The target is an EthD domain-containing protein from Actinomycetes.

Target sequence: MARTIMMVFTNPRSAEQEAEYNAWYNQVHLKELLDVPGVVAATRYRVAEGAGTTEPSHRYVALYEVEGEPAAVFGALATRTADMSMSPALDTEGAQVVFWEAIDGGSLSR

Starting nanobody, numbered sequentially like the target: QVQLQESGGGLVQAGGSLRLSCAASGNVNIGSIMGWYRQAPGKEREFVAAIQRTGQGMYADSVKGRFTISRDNAKNTVYLQMNSLKPEDTAVYYCASILRGYWGQGTQVTVSS

This is the structural model for those sequences.
């Protein structure tokens, strides 16, 4: 996994549009974003049922592995996204973006 | 449909300051992620700054420390405070609703030496 990740938290606009939102995101949006310089991988997650989670602000997150300075990558992504056809099923008013950096010694596996 | 309109551009001497505004028409939120871009003659449009609904801003390296993006959600308005202006900041500045793909018409900023 890259040392920097960008998490984009979103929701569908409504329950009725959730299937359309996921289809567009998976089949169209992720591919377009992977073409942006600095974006090297993308994976989507949803809130797991029964996981003991409190009320989350968003039910979906897209995790992007990025290379380069966060501001530069964000600028390239923002420029590309501003010129894309975004699905009407996406809630564009609630989206949030956070960059995370790996912590030295903060990774273990088994 | 949201219409974005920039204002506050003009001619200013190097070292001076300007404040740009971007307002959206109607009763609709301007969007969760708003941005400022600029385009100088013969150059590609470049990212300047963006701001999320929470007020968190992100800046291109070339303007960091000199420009401040802010938003007033009650007025449905985004601002760009530009300090310590340099001739290389000369460009048409555009406001954008990033996830919605809406752009303003632009406002000219000219910084003279």
């Amino acid at each position: 996994m890259a040392r920097t990740i960008m998490m984009v938290f979103t929701n569908p606009r409504s329950a009725e549009q959730e299937a359309e939102y996921n289809a567009w995101y998976n089949q169209v949006h992720l591919k377009e974003l992977l073409d942006v310089p600095g974006v090297v991988a993308a994976t989507r997650y949803r809130v797991a049922e029964g996981a003991g989670t409190t009320e989350p602000s968003h039910r979906y997150v897209a995790l992007y592995e990025v290379e380069g300075e966060p501001a530069a990558v964000f600028g390239a992504l923002a420029t590309r996204t501003a010129d894309m056809s975004m699905s009407p099923a996406l809630d564009t008013e609630g989206a949030q973006v956070v960059f995370w950096e790996a912590i030295d010694g903060g990774s273990l596996s088994r | 449909q949201v219409q974005l309109q920039e204002s506050g551009g003009g001619l200013v001497q190097a070292g001076g300051s300007l404040r740009l505004s971007c307002a959206a028409s109607g009763n609709v939120n301007i969007g969760s992620i708003m941005g400022w871009y600029r385009q100088a003659p013969g150059k590609e449009r470049e990212f300047v700054a963006a701001i999320q609904r929470t007020g968190q801003g992100m800046y291109a390296d070339s303007v960091k420390g000199r420009f401040t993006i802010s938003r007033d959600n009650a007025k449905n308005t985004v601002y760009l405070q530009m300090n310590s202006l340099k001739p290389e900041d000369t460009a048409v500045y555009y406001c954008a609703s990033i996830l919605r793909g809406y752009w303003g018409q632009g406002t000219q900023v000219t910084v003279s030496s």

All structures and binding outcomes here are computed predictions, and none comes from an experiment.

## Mutant 1

The starting nanobody, our first template, receives aspartate in place of Asn29 and leucine in place of Ser32, and the pair is computed to be strongly unfavorable. In the template, both CDR1 residues touch target Glu93, and Ser32 hydrogen-bonds to the target's Thr92 backbone. The mutant has no reliable pose; charge repulsion or crowding could be responsible.

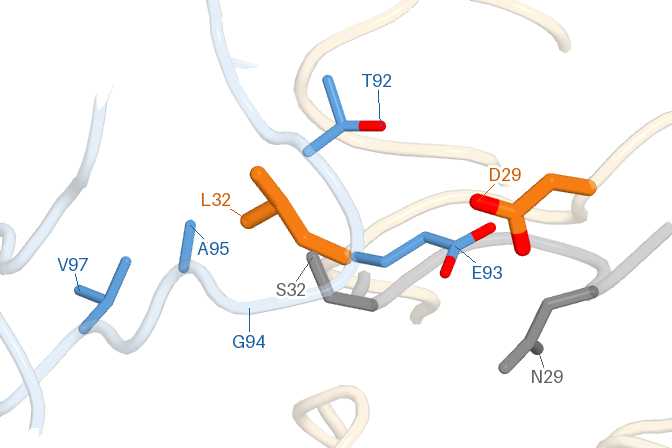
Leu32 and Asp29 near target residues Thr92 to Ala95, with old side chains gray, new ones orange and the target blue. Each close-up shows one of several predicted models, with close polar atoms joined by dashes; some don't hold up in repeat predictions, and the text doesn't count them.

## Mutant 2

Valine in place of Ile33, with proline in place of Ala50, is computed to be unfavorable. Position 33 still only grazes the target, and position 50 still meets target Phe74. Elsewhere, binder Tyr37 loses its hydrogen bond to target Thr79, and binder Leu99 leaves target Thr92. Rigid proline may disturb the binding surface.

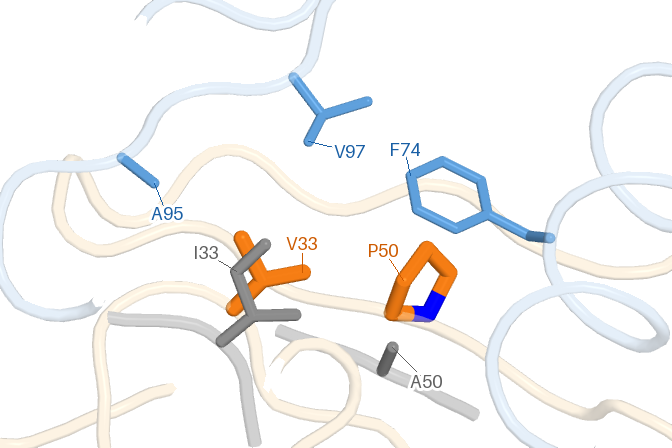
Val33 and Pro50 with target Phe74, Ala95 and Val97.

## Mutant 3

With valine in place of Arg53 and threonine in place of Arg100, the computed effect is unfavorable. The binder gives up the CDR2 arginine's hydrogen bond to the target's Glu93 backbone, and the CDR3 arginine's bonds to Thr92 and Glu93. The pose shifts, and new packing by binder Ile33 apparently fails to compensate.

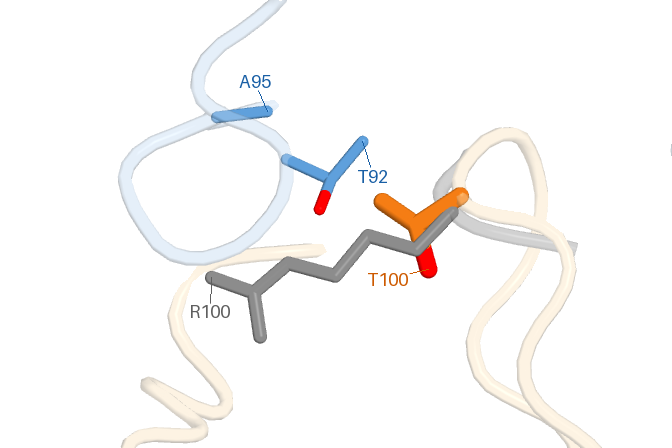
Thr100 in place of Arg100 near target Thr92 and Ala95, with the old binder laid onto the new pose.

## Mutant 4

Lysine in place of Arg53 and serine in place of Ile98 are together computed to be strongly unfavorable. No dependable pose emerges. The template's Ile98, in CDR3, rests against Ala78 and Thr81 of a target helix, which small, polar serine is unlikely to cover as well.

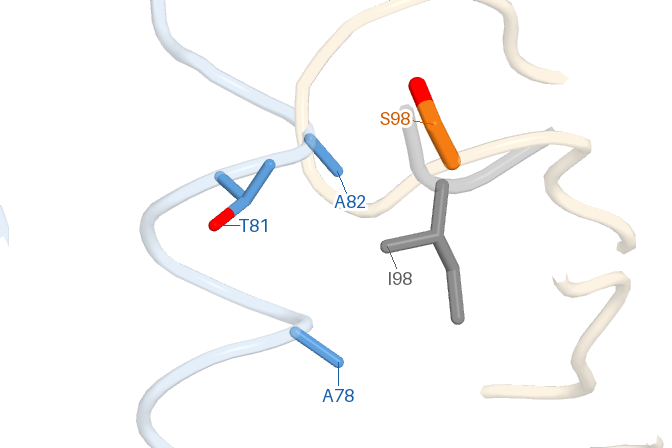
Ser98 near target Ala78, Thr81 and Ala82, with the mutant laid onto the template's pose.

## Mutant 5

Alanine in place of Ser32, with glutamine in place of Gly101, is computed to be favorable. Ala32 keeps contact with target Glu93 but lacks serine's hydrogen bond. In CDR3, where glycine hardly reached the target, Gln101 hydrogen-bonds to the backbone of Thr81, Ala82 and Met84 and lies against Met86. Its long, amide-tipped side chain plausibly supplies the gain, though neither mutation is tested alone. This mutant becomes the template.

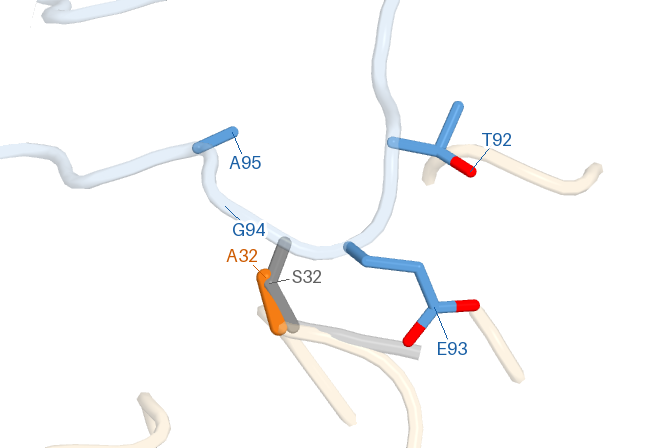
Ala32 in place of Ser32 beside target residues Thr92 to Ala95.

## Mutant 6

This mutant has phenylalanine in place of Arg53, leucine in place of Tyr59, threonine in place of Ile98 and histidine in place of Arg100, a set computed to be strongly unfavorable. The template's salt bridges to target Glu93 depend on those arginines, and its Ile98 covers target Thr81. With no credible pose, the cause cannot be narrowed down.

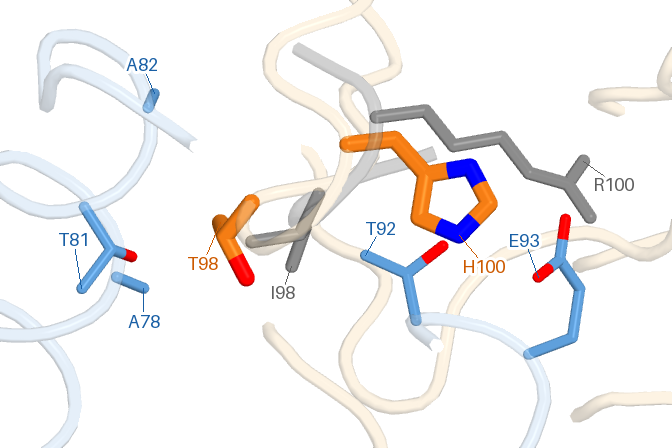
His100 and Thr98 with target Ala78, Thr81, Ala82, Thr92 and Glu93.

## Mutant 7

Putting threonine in place of Ala50 and tyrosine in place of Gln52 is computed to be highly unfavorable. In the template, Ala50 sits against target Phe74, while Gln52 hydrogen-bonds to the backbone of Val97 in a target strand. The mutant finds no convincing pose, perhaps because the larger side chains crowd this patch.

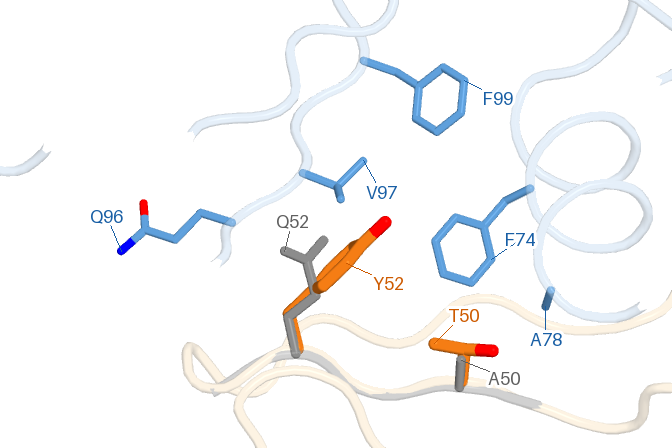
Tyr52 and Thr50 near target Phe74 and Val97, with the mutant laid onto the template's pose.

## Mutant 8

Asparagine in place of Ala32, with tryptophan in place of Leu99, is computed to be strongly unfavorable. Locally, contacts grow: Asn32 hydrogen-bonds to the target backbone at Thr92 and Ala95, and Trp99 extends beyond Thr92 to Met86, Ala95 and Val97. However, binder Gln52, Arg53 and Ile98 all lose interactions. Added bulk seems to come at the expense of established contacts.

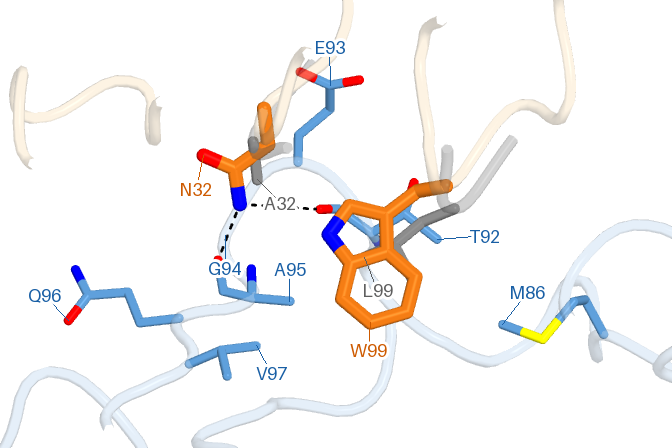
Trp99 and Asn32 with target Met86 and residues Thr92 to Val97.

## Mutant 9

Glycine in place of Ala50 and serine in place of Tyr59 are jointly computed to be neutral. Without its methyl group, position 50 only brushes target Phe74, while position 59 remains marginal to target Ala71. Shrinking these side chains appears tolerable, but the template stays as it is.

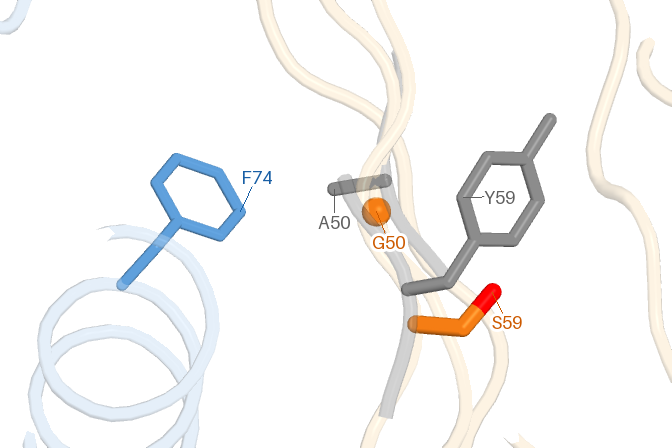
Gly50 and Ser59, shown with target Phe74.

## Mutant 10

For lysine in place of Ile98 with tyrosine in place of Arg100, the computed result is strongly unfavorable. A charge replaces the nonpolar contact with target Thr81, and a bulky ring replaces the arginine beside target Thr92 and Glu93. Either could explain the lack of a reliable pose.

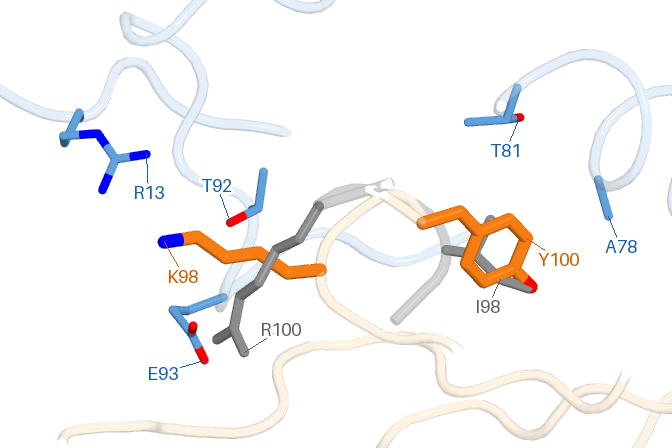
Tyr100 and Lys98 near target Thr81, Thr92 and Glu93, with the mutant laid onto the template's pose.

## Mutant 11

Threonine in place of Gly57, with asparagine in place of Arg100, is computed to be favorable. Position 57 has no stable target contact before or after. Asn100 gives up the salt bridge to target Glu93 but hydrogen-bonds to Thr92 and stays packed against it. A short amide may suit this spot better than a long, flexible cation, although Thr57 could help indirectly. Both mutations enter the template.

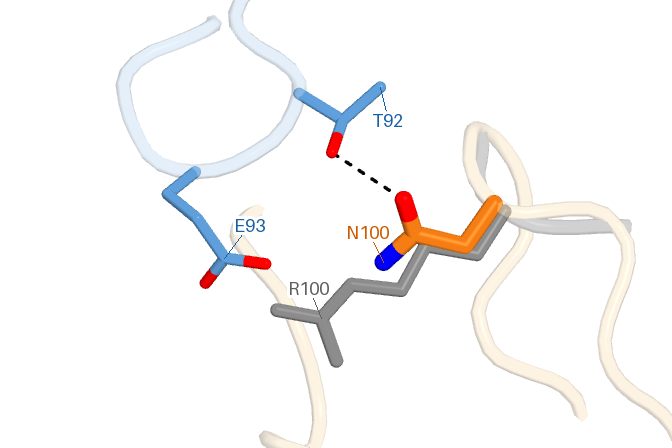
Asn100 in place of Arg100 beside target Thr92 and Glu93.

## Mutant 12

With isoleucine in place of Asn29 and methionine in place of Asn100, the mutant is computed to be unfavorable. Position 29 loses its faint contact with target Glu93. Met100 still touches target Thr92 but makes no hydrogen bond, suggesting that packing alone is insufficient here.

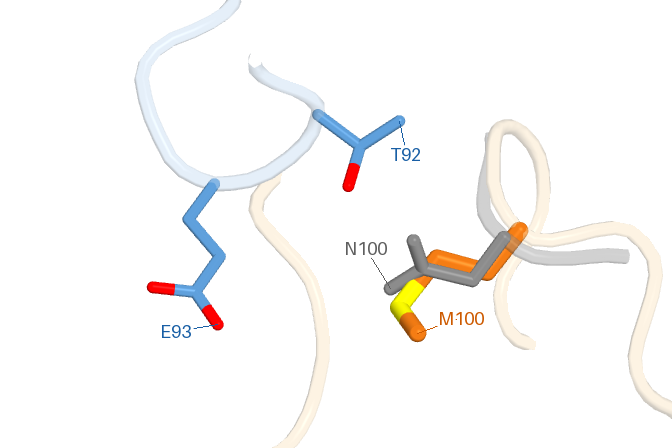
Met100 in place of Asn100 beside target Thr92 and Glu93.

## Mutant 13

Proline in place of Gly31, valine in place of Ala32, glycine in place of Arg53 and arginine in place of Asn100 are collectively computed to be strongly unfavorable. Val32 still meets target Glu93, but Pro31 and Gly53 do not, and Arg100 lacks the hydrogen bond to target Thr92. The weakened hold on this target loop is a likely cause.

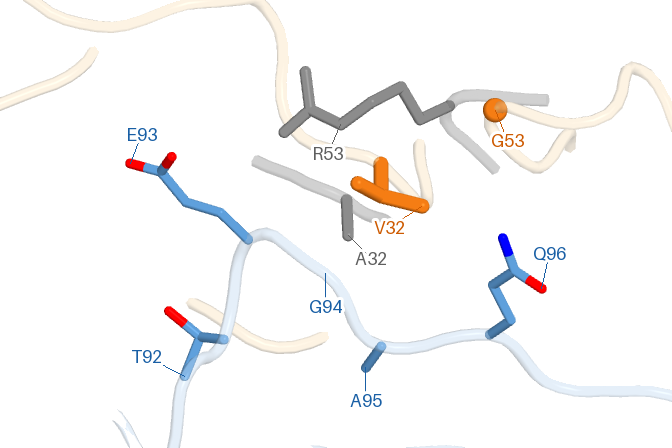
Val32 and Gly53 near target residues Thr92 to Gln96.

## Mutant 14

Glutamate in place of Ala50, with glycine in place of Asn100, is computed to be highly unfavorable. Glu50 presses a carboxylate side chain against nonpolar target Phe74, probably at a cost in lost hydration. Gly100 abandons target Thr92, and binder Gln101 loses its hydrogen bond to target Ala82.

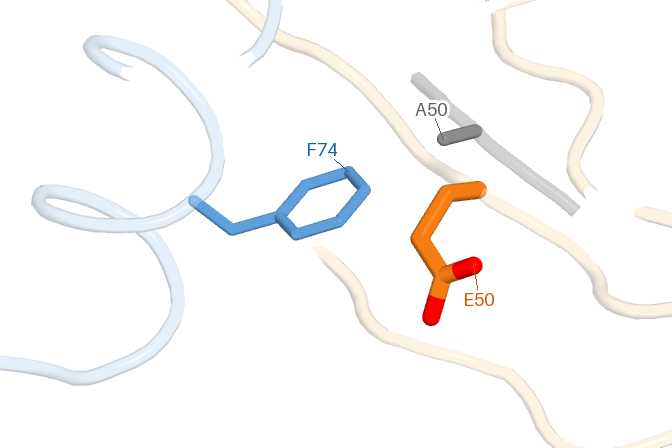
Glu50 in place of Ala50 beside target Phe74.

## Mutant 15

Here we have leucine in place of Ile30, alanine in place of Met34, serine in place of Gln56 and phenylalanine in place of Met58, a combination computed to be favorable. The first three make no lasting target contact. In CDR2, Phe58 drops methionine's contacts with target Pro70 and Ala71 but keeps Phe74 and Phe99, suitable partners for an aromatic ring. Binder Asn29 and Ala32 gain hydrogen bonds to target Glu93 and Thr92, respectively. Credit cannot be divided, and all four mutations join the template.

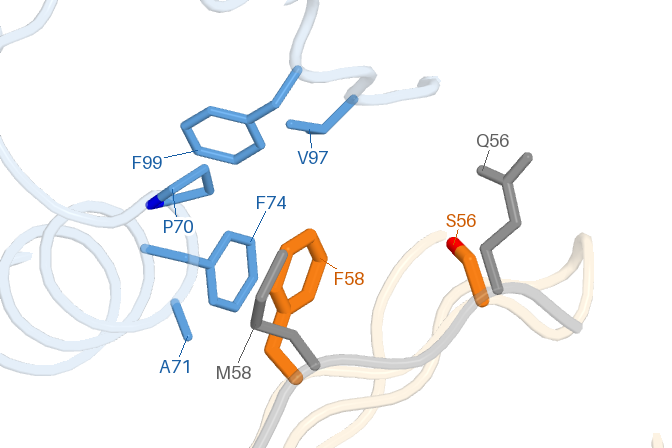
Phe58 and Ser56 with target Pro70, Ala71, Phe74, Val97 and Phe99.

## Mutant 16

Tryptophan in place of Phe58, with lysine in place of Leu99, is computed to be strongly unfavorable. Trp58 retains the target's phenylalanines and adds Val97. Lys99 still touches target Thr92, though binder Asn100 no longer packs there. These modest changes do not explain so large a drop; a partly buried lysine charge is one possibility.

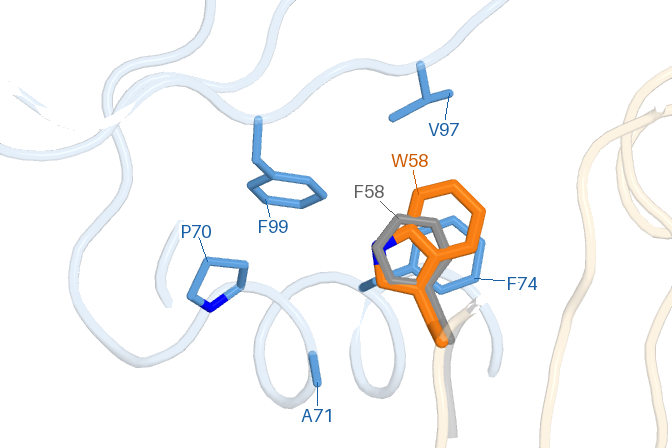
Trp58 in place of Phe58 near target Phe74, Val97 and Phe99.

## Mutant 17

Combining arginine in place of Ala50 with isoleucine in place of Leu99 is computed to be strongly unfavorable. The template residues contact target Phe74 and Thr92, respectively, but the mutant has no trustworthy pose. A large, charged residue beside Phe74 is the likelier problem, though isoleucine's different branching may also matter.

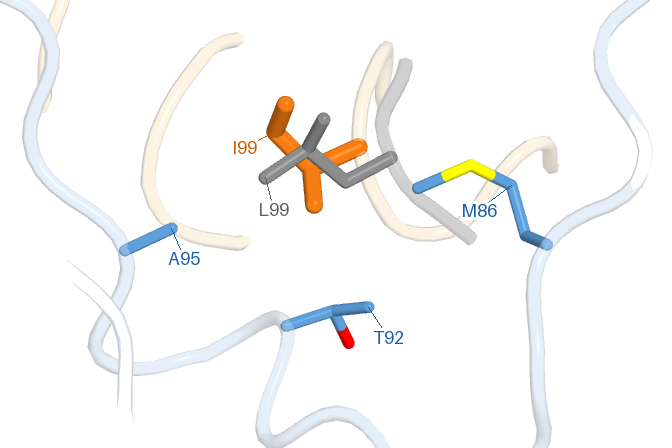
Ile99 in place of Leu99 with target Met86, Thr92 and Ala95.

## Mutant 18

Asparagine in place of Arg53 and threonine in place of Ile98 are together computed to be unfavorable. Asn53 preserves the hydrogen bond to the target's Glu93 backbone but, being neutral, loses the salt bridge. Thr98 keeps target Thr81 and adds Ala78, so the missing charge pair is the more visible loss.

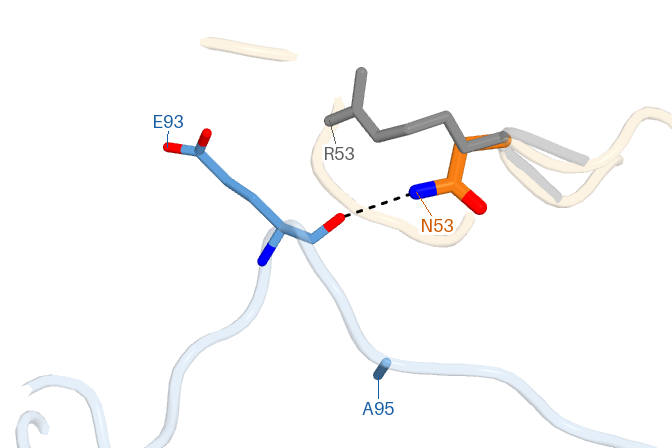
Asn53 in place of Arg53 near target Glu93 and Ala95.

## Mutant 19

On the current template, lysine in place of Arg53 with serine in place of Ile98 is computed to be strongly unfavorable, as in mutant 4. Lys53 keeps the backbone hydrogen bond to target Glu93 but forms no salt bridge, so charge alone seems insufficient. Ser98 leaves target Thr81, and binder Tyr37 and Asn100 lose their hydrogen bonds to the target.

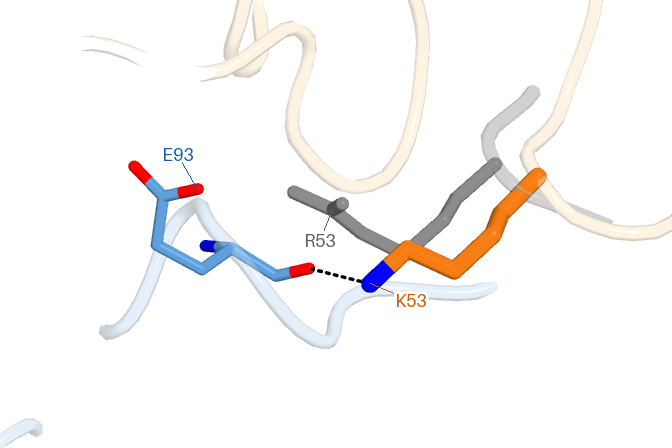
Lys53 in place of Arg53 beside target Glu93.

## The resulting design

The best design is mutant 15, which also carries the mutations of mutants 5 and 11. It is computed to be far more favorable than the starting nanobody, with a confidently predicted interface.

Final sequence: QVQLQESGGGLVQAGGSLRLSCAASGNVNLGAIAGWYRQAPGKEREFVAAIQRTGSTFYADSVKGRFTISRDNAKNTVYLQMNSLKPEDTAVYYCASILNQYWGQGTQVTVSS

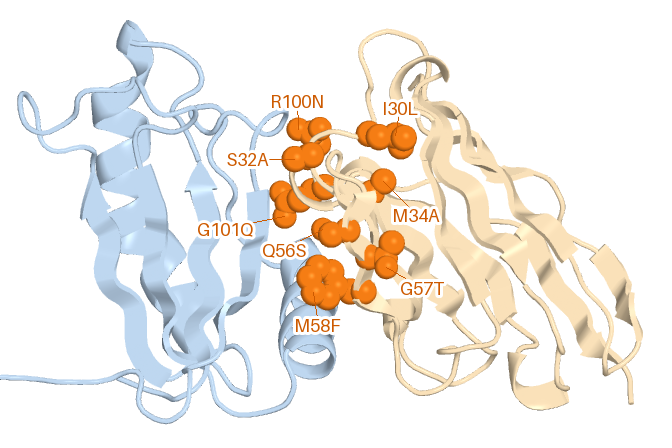
The final complex, with the target pale blue, the binder pale orange and side chains that differ from the start as orange spheres.

## What this target wants

Because mutations always come in groups, these preferences are inferences. At the target loop around Thr92 and Glu93, the predictions favor well-placed polar groups: binder Arg53 for a salt bridge and backbone hydrogen bond, Asn100 for a hydrogen bond to Thr92, and Asn29 for one to Glu93. Alongside them, they favor a small Ala32 and a nonpolar Leu99.

Around target Phe74 and Phe99, the predictions favor binder Phe58 and alanine or glycine at position 50, with Gln52 bonding to the target's Val97 backbone. Along the target's helical surface and the loop after it, they favor hydrophobic Ile98 against Thr81 and the amide of Gln101 reaching the backbone. Framework residues Tyr37, Phe47 and Trp103 also contact this surface and are never varied.

The predictions disfavor side chains larger than alanine at binder position 50, bulk at 32, polar or charged residues at 98, and replacing Arg53 or Leu99. They also caution against adding contacts at the cost of those already in place.